# Antibody substitutions at the surface of a PRC-barrel protein

The target was a PRC-barrel domain-containing protein from Bradyrhizobium.

Target sequence: MASLRRAHQPEAALQLVKHRATVILREHVQVEAELVGRAAVLTDGTAGTVESVALDESHGLRISIKGHIGKWPISTIRMLQP

Starting antibody Fv, numbered sequentially along each chain: VH: QVQLQESGAEVMKPGASVKISCKATGYISRYYRIEWVKQRPGHGLEWIGEIILRVGYTYYNEKFKGKATFTADTSSNTAYMQLSSLTSEDSAVYYCARRRDGTSYWGQGTTLTVSS VL: DIELTQSPATLSVTPGDSVSLSCRASQSVEDFLHWYQQKSHESPRLLIKYASTLLSGIPSRFSGSGSGTDFTLSINSVETEDFGMYFCQQLYDAPLTFGGGTKLEIK

Predicted complex (target, then binder):
């Protein structure tokens, strides 16, 4: 029954939060490394060099395109130049 | 000015294949992208997929995989859509379209009639 | 696939009436929702981009609102040239699906 468990302790809970924060940072850095500097084509016809990746509190990771006003969800990327 | 010119109407028999063309004029960007849309009365507009001519990228709506095949001739700025194994369900108007600077440009439409 | 449901299917109105057309998405598309007008025997024409931005040359009697899953196209004081079909399309994720359309017709 309790085999499963992971006993609740304040230090264990804090360790899990620290681990999740590390994963989030790593994923953000990874996405930046994969996108920034590459040419993208988006669903609305916008095309150009990915300039930045930012975390939107409500919508997740978004990109900006050099020379264009706007931030786009990752889902709107149709093609990346290798 | 007309920026996308489609080929003329087609009448085909079931089981045949047809190739519809979409020629672009005017400004042609490096990442020139054409989308294809099907319109039947009572079924509205259906997005078939897209091609980026110069890089050979294609993406198909799952519903049209095996039915539609996109190709391009970059020297003439012409996109093509081939529809295979035609049935009466393929009778429709087919549009090509592209987006630039926040707006959309559409071809005039190609009417395909598949009848026995 | 993101499904878009437009309602009503048909609106019968007299010129001068004001109307609202609904488009609802099966999941959030944020503001990545465009509206098109299609008159008989013509290609679709983009009216509104990103839920609420009127394209240049579109009369100001057209407006759009909404975000997420619930969107509205409004026409204040319908004119005779406005009769035809209206479609929404989401540009959030492929396939870039359309709604079933609303026919605006003269009463």
């Amino acid at each position: 029954m309790a085999s499963l468990r992971r006993a609740h302790q304040p230090e264990a809970a804090l360790q899990l939060v620290k681990h999740r924060a590390t994963v989030i940072l790593r994923e953000h850095v990874q996405v930046e490394a994969e996108l920034v500097g590459r040419a993208a084509v988006l669903t609305d016809g916008t095309a150009g060099t990915v300039e930045s990746v930012a975390l939107d509190e409500s919508h997740g990771l978004r990109i900006s395109i050099k020379g264009h006003i706007g931030k786009w969800p990752i889902s709107t990327i149709r093609m990346l130049q290798p | 000015q007309v920026q996308l010119q489609e080929s003329g109407a087609e009448v085909m028999k079931p089981g045949a294949s047809v190739k519809i063309s979409c020629k672009a004029t005017g400004y042609i960007s490096r990442y020139y992208r054409i989308e294809w849309v099907k319109q039947r009365p009572g079924h509205g507009l259906e997005w078939i997929g897209e091609i980026i001519l110069r890089v050979g990228y294609t993406y198909y709506n799952e519903k049209f995989k095996g039915k539609a095949t996109f190709t391009a001739d970059t020297s003439s700025n012409t996109a093509y859509m081939q529809l295979s194994s035609l049935t009466s369900e393929d009778s429709a108007v087919y549009y090509c379209a592209r987006r630039r600077d926040g707006t959309s440009y559409w071809g005039q439409g190609t009417t395909l009639t598949v009848s026995s | 696939d993101i499904e878009l449901t437009q309602s009503p299917a048909t609106l019968s109105v007299t010129p001068g009436d004001s109307v609202s057309l609904s488009c609802r998405a099966s999941q959030s598309v944020e503001d990545f929702l465009h509206w098109y007008q299609q008159k008989s025997h013509e290609s679709p024409r983009l009216l509104i981009k990103y839920a609420s931005t009127l394209l240049s040359g579109i009369p100001s009697r057209f407006s759009g609102s909404g975000s997420g899953t619930d969107f509205t196209l409004s026409i204040n004081s319908v004119e005779t040239e406005d009769f035809g079909m209206y479609f929404c399309q989401q540009l959030y994720d492929a396939p870039l699906t359309f709604g079933g359309g609303t026919k605006l017709e003269i009463k």

Every structure and every effect on binding described here was computed from a model of the interface, and none was measured.

## Light-chain Tyr50 to Lys and Ala94 to Gly

With lysine in CDR-L2 and glycine in CDR-L3, the mutant came out behind the starting design in the prediction. Light-chain Tyr50 had hydrogen-bonded to target Asp44, while light-chain Ala94 had only grazed target Arg78. The mutant could not be placed reliably on the target, so the roles of the new residues were unknown. The starting design remained the current lead.

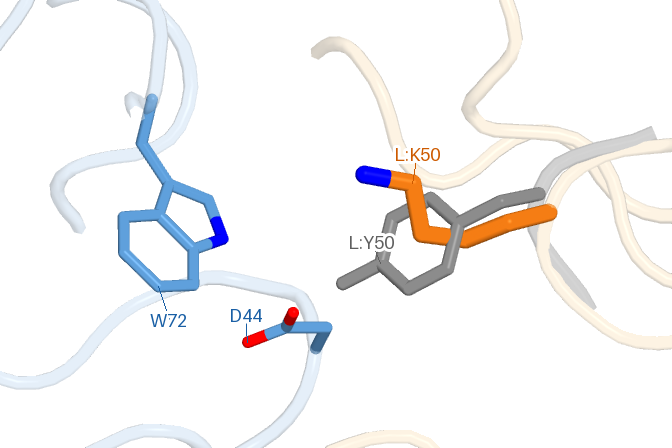
Light-chain Tyr50 to Lys near target Asp44 and Trp72, with the old side chain in gray, the new one in orange and target residues in blue. Throughout, dashed lines are the polar contacts of just the one model drawn; only those that persist from model to model count as bonds in the text.

## Heavy-chain Ile52 to Val and light-chain Leu91 to Tyr

This mutant was expected to be a far weaker binder than the current lead. Heavy-chain Ile52, in CDR-H2, had rested against target Val41 and Met79. Light-chain Leu91, in CDR-L3, had met target Thr43 through both packing and a backbone hydrogen bond. Valine may have left a gap, or tyrosine may have crowded the threonine, but no dependable model emerged to distinguish these possibilities.

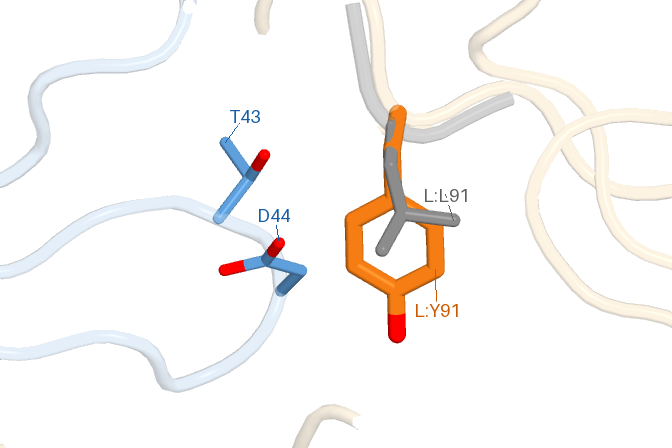
Light-chain Leu91 to Tyr, overlaid on the earlier pose beside target Thr43 and Asp44.

## Heavy-chain Arg30 to Tyr and light-chain Leu91 to Ser

The prediction put this pair far behind and left the binding orientation uncertain. Heavy-chain Arg30, in CDR-H1, had merely brushed target Gln81, which made light-chain Leu91 the likelier source of the loss. Serine retains the backbone that bonded to target Thr43, but offers little nonpolar surface to set against it.

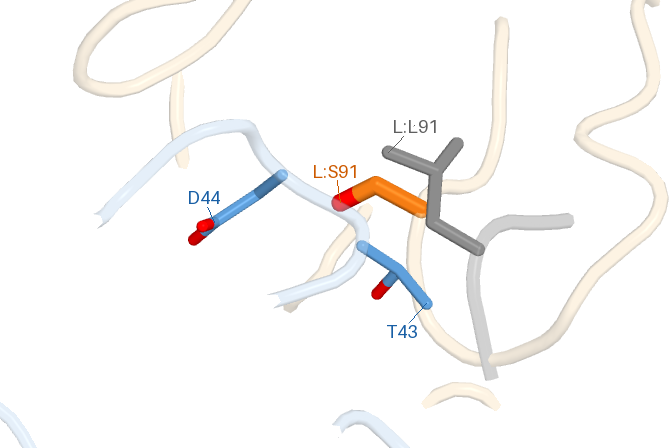
Light-chain Leu91 to Ser beside target Thr43 and Asp44.

## Heavy-chain Tyr31 to Arg and Tyr59 to Leu, with light-chain Tyr92 to Leu

Replacing these tyrosines gave a much weaker predicted binder. Heavy-chain Tyr31, in CDR-H1, had covered target Ala39, Val41, Ala47 and Met79 and hydrogen-bonded to Gln81, and a charged arginine would probably suit that largely nonpolar patch poorly. Light-chain Tyr92 had lain against target Pro73 and Ser75, whereas heavy-chain Tyr59 had scarcely reached target Arg78. The new contacts could not be established.

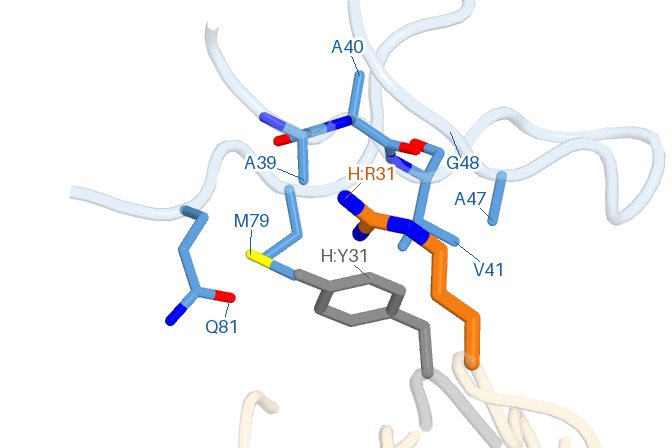
Heavy-chain Tyr31 to Arg, superimposed on the earlier pose among target Ala39, Val41, Ala47, Met79 and Gln81.

## Heavy-chain Tyr31 to Phe and Ile52 to Leu

These conservative substitutions came out far behind in the prediction. Both original residues had touched target Val41 and Met79. Phenylalanine lacks the hydroxyl that probably bonded to target Gln81, and leucine branches at a different carbon from isoleucine. No trustworthy complex was obtained, but the result suggested that hydrophobic character alone did not satisfy this patch.

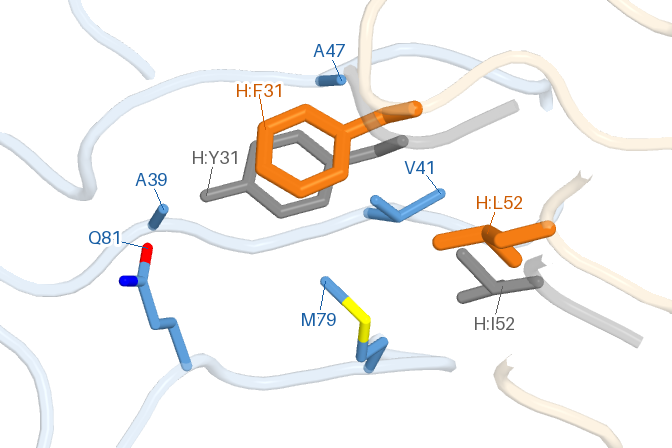
Heavy-chain Tyr31 to Phe and Ile52 to Leu with target Ala39, Val41, Ala47, Met79 and Gln81.

## Heavy-chain Tyr31 to Leu and Arg33 to Thr

This CDR-H1 mutant was expected to be a weaker binder. Heavy-chain Leu31 still reached target Val41 and Ala47, but lost Ala39, Met79 and the hydrogen bond to Gln81. Heavy-chain Arg33 had leaned on target Thr43 and bonded to its backbone, while the shorter threonine only skimmed target Val41. The smaller footprint at position 31 was a plausible cause, although the substitutions were not tested apart.

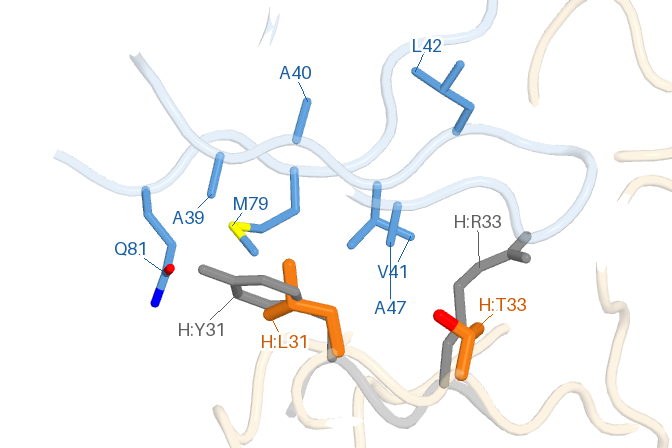
Heavy-chain Tyr31 to Leu and Arg33 to Thr near target Ala39, Val41, Leu42, Ala47, Met79 and Gln81.

## Heavy-chain Ile52 to Met and light-chain Phe32 to Ser

Together these substitutions fell far behind the current lead in the prediction. Light-chain Phe32, in CDR-L1, had nestled against target Trp72, Pro73 and Thr76, a surface that a small polar serine would probably leave uncovered. Flexible methionine may also have fitted target Val41 and Met79 less neatly than isoleucine. The mutant's placement was too uncertain to check either idea.

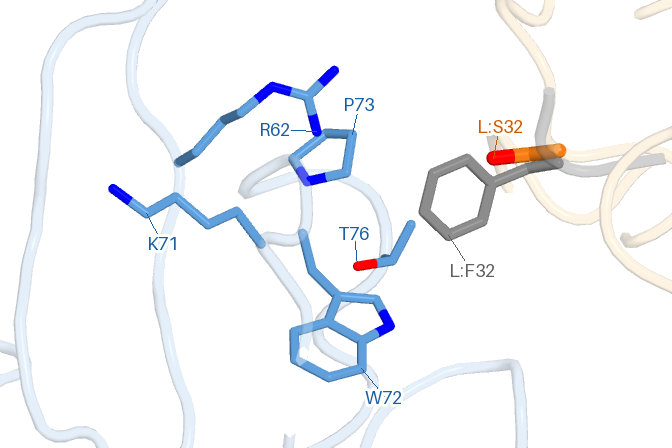
Light-chain Phe32 to Ser, laid over the earlier pose near target Trp72, Pro73 and Thr76.

## Heavy-chain Glu50 to Asn and light-chain Phe32 to Trp

A far weaker binder was expected from this combination, and its geometry was unresolved. Heavy-chain Glu50, in CDR-H2, had formed a salt bridge with target Arg78, which neutral asparagine cannot reproduce. Tryptophan kept an aromatic ring at light-chain position 32, but may have been too bulky beside target Trp72 and Pro73.

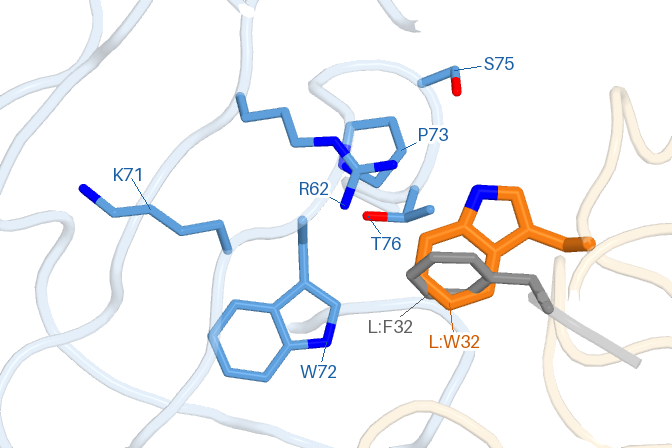
Light-chain Phe32 to Trp alongside target Trp72, Pro73, Ser75 and Thr76.

## Heavy-chain Arg30 to Asp and Arg99 to Lys

Exchanging these arginines left the mutant about level in the prediction, and the current lead was kept. Heavy-chain Asp30 gave up a glancing contact with target Gln81. In CDR-H3, Lys99 stayed against target Asp44 but lacked the arginine's hydrogen bond to the Thr43 backbone. That bond appeared dispensable, at least while a long, positive side chain remained beside the aspartate.

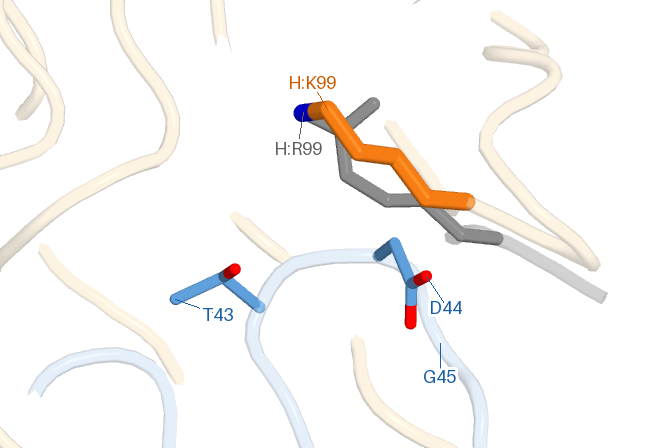
Heavy-chain Arg99 to Lys next to target Thr43, Asp44 and Gly45.

## Heavy-chain Tyr31 to Lys and Ile52 to Val

This mutant came out far behind in the prediction, with no credible binding arrangement. Both substitutions altered residues that had covered target Val41 and Met79. Lysine replaced a broad ring with a narrow, charged chain, and valine removed a carbon nearby, so poorer nonpolar packing was a reasonable inference.

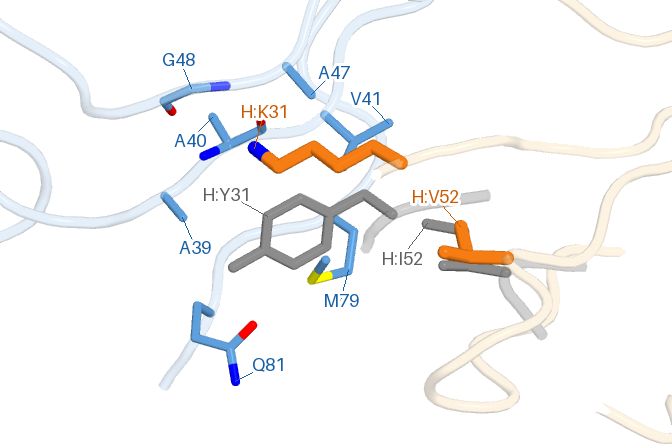
Heavy-chain Tyr31 to Lys and Ile52 to Val, overlaid on the earlier pose with target Val41, Ala47, Met79 and Gln81.

## Heavy-chain Arg99 to Pro and light-chain Leu91 to Pro

With proline in both CDR-H3 and CDR-L3, the antibody was expected to be a much weaker binder. The original residues had held the target loop containing Thr43 and Asp44. Proline restricts the backbone and lacks the reach of either side chain, so it may have distorted the antibody loops as well as removing contacts. No reliable structure was available to confirm this.

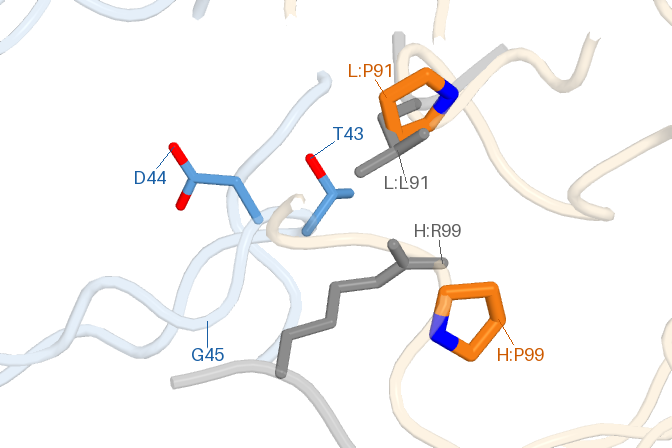
Light-chain Leu91 to Pro and heavy-chain Arg99 to Pro, placed on the earlier pose by target Thr43, Asp44 and Gly45.

## Heavy-chain Tyr57 to Val and light-chain Leu91 to Ala

Shortening these side chains put the mutant far behind in the prediction and left its position in doubt. Heavy-chain Tyr57, in CDR-H2, had lain against target Arg78 and Met79, hydrogen-bonding to the arginine's side chain and backbone. Valine could probably preserve little of this, while alanine would offer target Thr43 less surface than leucine had.

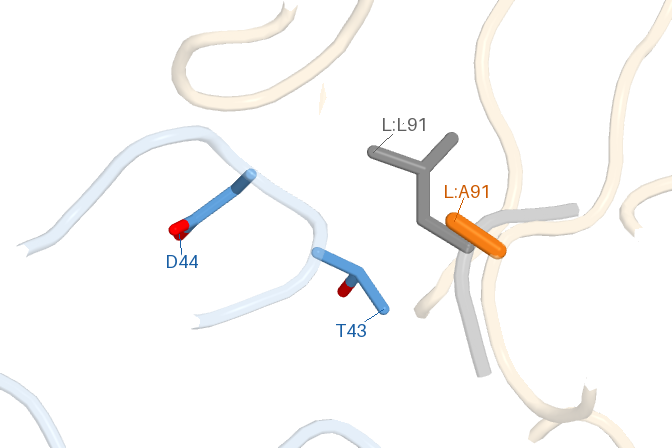
Light-chain Leu91 to Ala, superimposed on the earlier pose beside target Thr43 and Asp44.

## Heavy-chain Arg100 to Ile, with light-chain Phe32 to Met and Tyr50 to Lys

This mutant came out ahead in the prediction and became the current lead. Light-chain Met32 preserved the packing against target Trp72, Pro73 and Thr76, so a ring was evidently unnecessary there. Light-chain Lys50 traded the hydrogen bond with target Asp44 for one with the Lys71 backbone, despite lying near the positive Arg62. Heavy-chain position 100 made no lasting target contact before or after.

Elsewhere, light-chain Asp31 gained a salt bridge with target Arg62 and light-chain Glu30 reached target Pro73, while heavy-chain Tyr31 lost touch with target Ala47. Closer engagement of CDR-L1 may have explained the gain, but no single substitution could be credited. Lys50 had also appeared in an earlier mutant that fell behind.

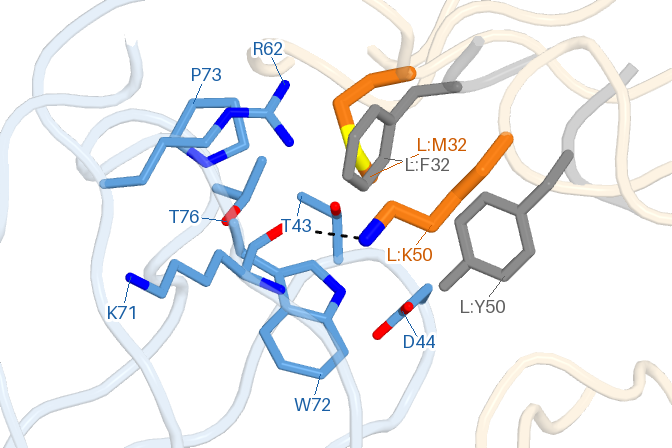
Light-chain Phe32 to Met and Tyr50 to Lys with target Asp44, Arg62, Lys71, Trp72, Pro73 and Thr76.

## Light-chain Tyr92 to Phe and Ala94 to Gly

This CDR-L3 mutant was expected to be a stronger binder and took over as the current lead. Light-chain Phe92 kept the packing against target Pro73 and Ser75 and the backbone hydrogen bond to Ser75, none of which needed a hydroxyl on the ring. The backbone of light-chain Gly94 now bonded to target Arg78. Heavy-chain Tyr59 and light-chain Leu96 also settled against that arginine, although heavy-chain Tyr57 lost its bond to the side chain.

Removing the alanine methyl may have let the loop fit more closely. Any such benefit probably depended on context, since Gly94 had fared worse when paired with light-chain Lys50 alone.

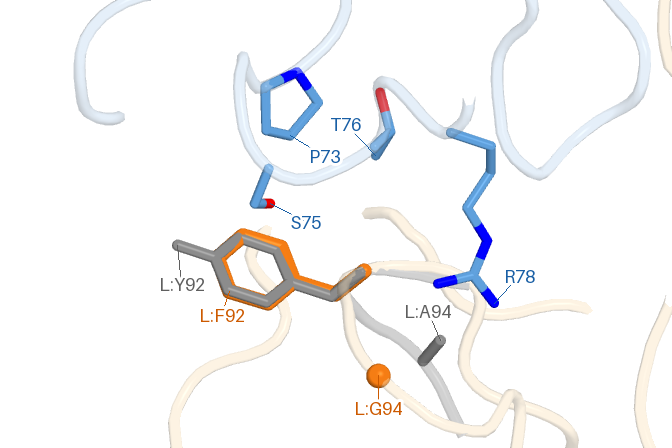
Light-chain Tyr92 to Phe and Ala94 to Gly beside target Pro73, Ser75, Thr76 and Arg78.

## Heavy-chain Glu50 to Tyr, with light-chain Asp31 to Glu and Leu96 to Lys

The prediction placed this mutant far behind the current lead, without a convincing complex. Tyrosine removed the charge that had paired with target Arg78, and lysine put a positive charge where leucine had touched target Thr43 and Arg78. Together they probably made the arginine's surroundings unfavorable. Glutamate kept the charge that light-chain Asp31 had offered target Arg62, but the effect of its extra length was unknown.

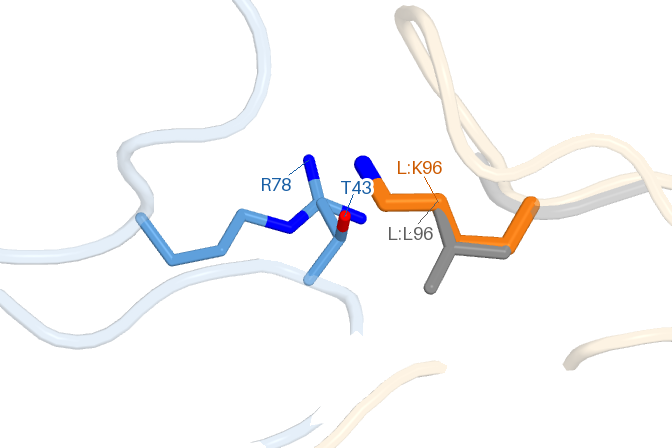
Light-chain Leu96 to Lys, laid over the earlier pose near target Thr43 and Arg78.

## Heavy-chain Arg33 to Leu and Thr103 to Ser

These CDR-H1 and CDR-H3 substitutions came out ahead in the prediction and were carried forward. Heavy-chain Leu33 lost the arginine's hydrogen bond to the target Thr43 backbone and only brushed Leu42, Thr43 and Gly45. Heavy-chain Ser103 grazed target Asp44, whereas threonine had made no stable contact, and heavy-chain Arg99 also lost its bond to Thr43. The contacts did not explain the improvement.

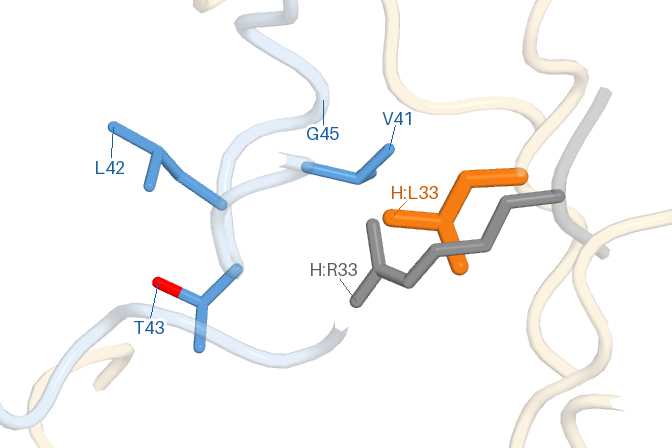
Heavy-chain Arg33 to Leu near target Val41, Leu42, Thr43 and Gly45.

## The resulting antibody and the target's preferences

The best design combined heavy-chain Leu33, Ile100 and Ser103 with light-chain Met32, Lys50, Phe92 and Gly94. It was expected to be a far stronger binder than the starting antibody, and its interface was modelled with confidence.

Final sequence: VH: QVQLQESGAEVMKPGASVKISCKATGYISRYYLIEWVKQRPGHGLEWIGEIILRVGYTYYNEKFKGKATFTADTSSNTAYMQLSSLTSEDSAVYYCARRIDGSSYWGQGTTLTVSS VL: DIELTQSPATLSVTPGDSVSLSCRASQSVEDMLHWYQQKSHESPRLLIKKASTLLSGIPSRFSGSGSGTDFTLSINSVETEDFGMYFCQQLFDGPLTFGGGTKLEIK

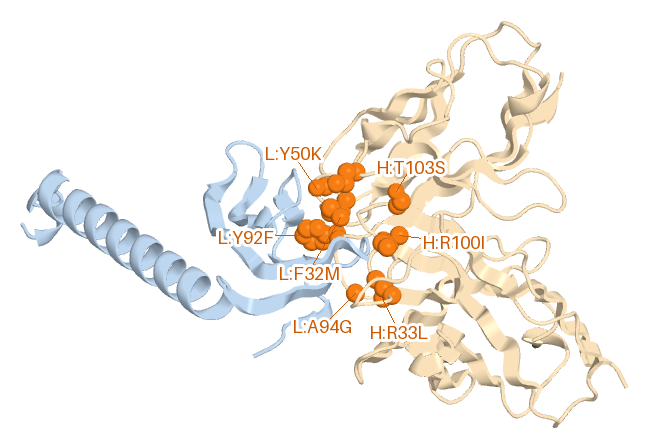
The whole final complex, with the target in pale blue, the antibody in pale orange and the substituted side chains as orange spheres.

The predictions favored heavy-chain Tyr31 and Ile52 over the nonpolar patch at target Val41 and Met79, and light-chain Leu91 against target Thr43. Every mutant that altered one of these fell behind, although each carried other substitutions. Beside target Asp44, either arginine or lysine appeared acceptable at heavy-chain position 99.

Around target Arg78, the favored arrangement was acidic heavy-chain Glu50, aromatic heavy-chain Tyr57 and Tyr59, and light-chain Gly94 and Leu96. Target Arg62 paired with acidic light-chain Glu30 and Asp31, while the surface around target Pro73 suited nonpolar light-chain Met32 and Phe92.

The predictions disfavored combinations that placed a positive charge at heavy-chain position 31 or light-chain position 96, removed the acid at heavy-chain position 50, or made light-chain position 32 very small or very bulky.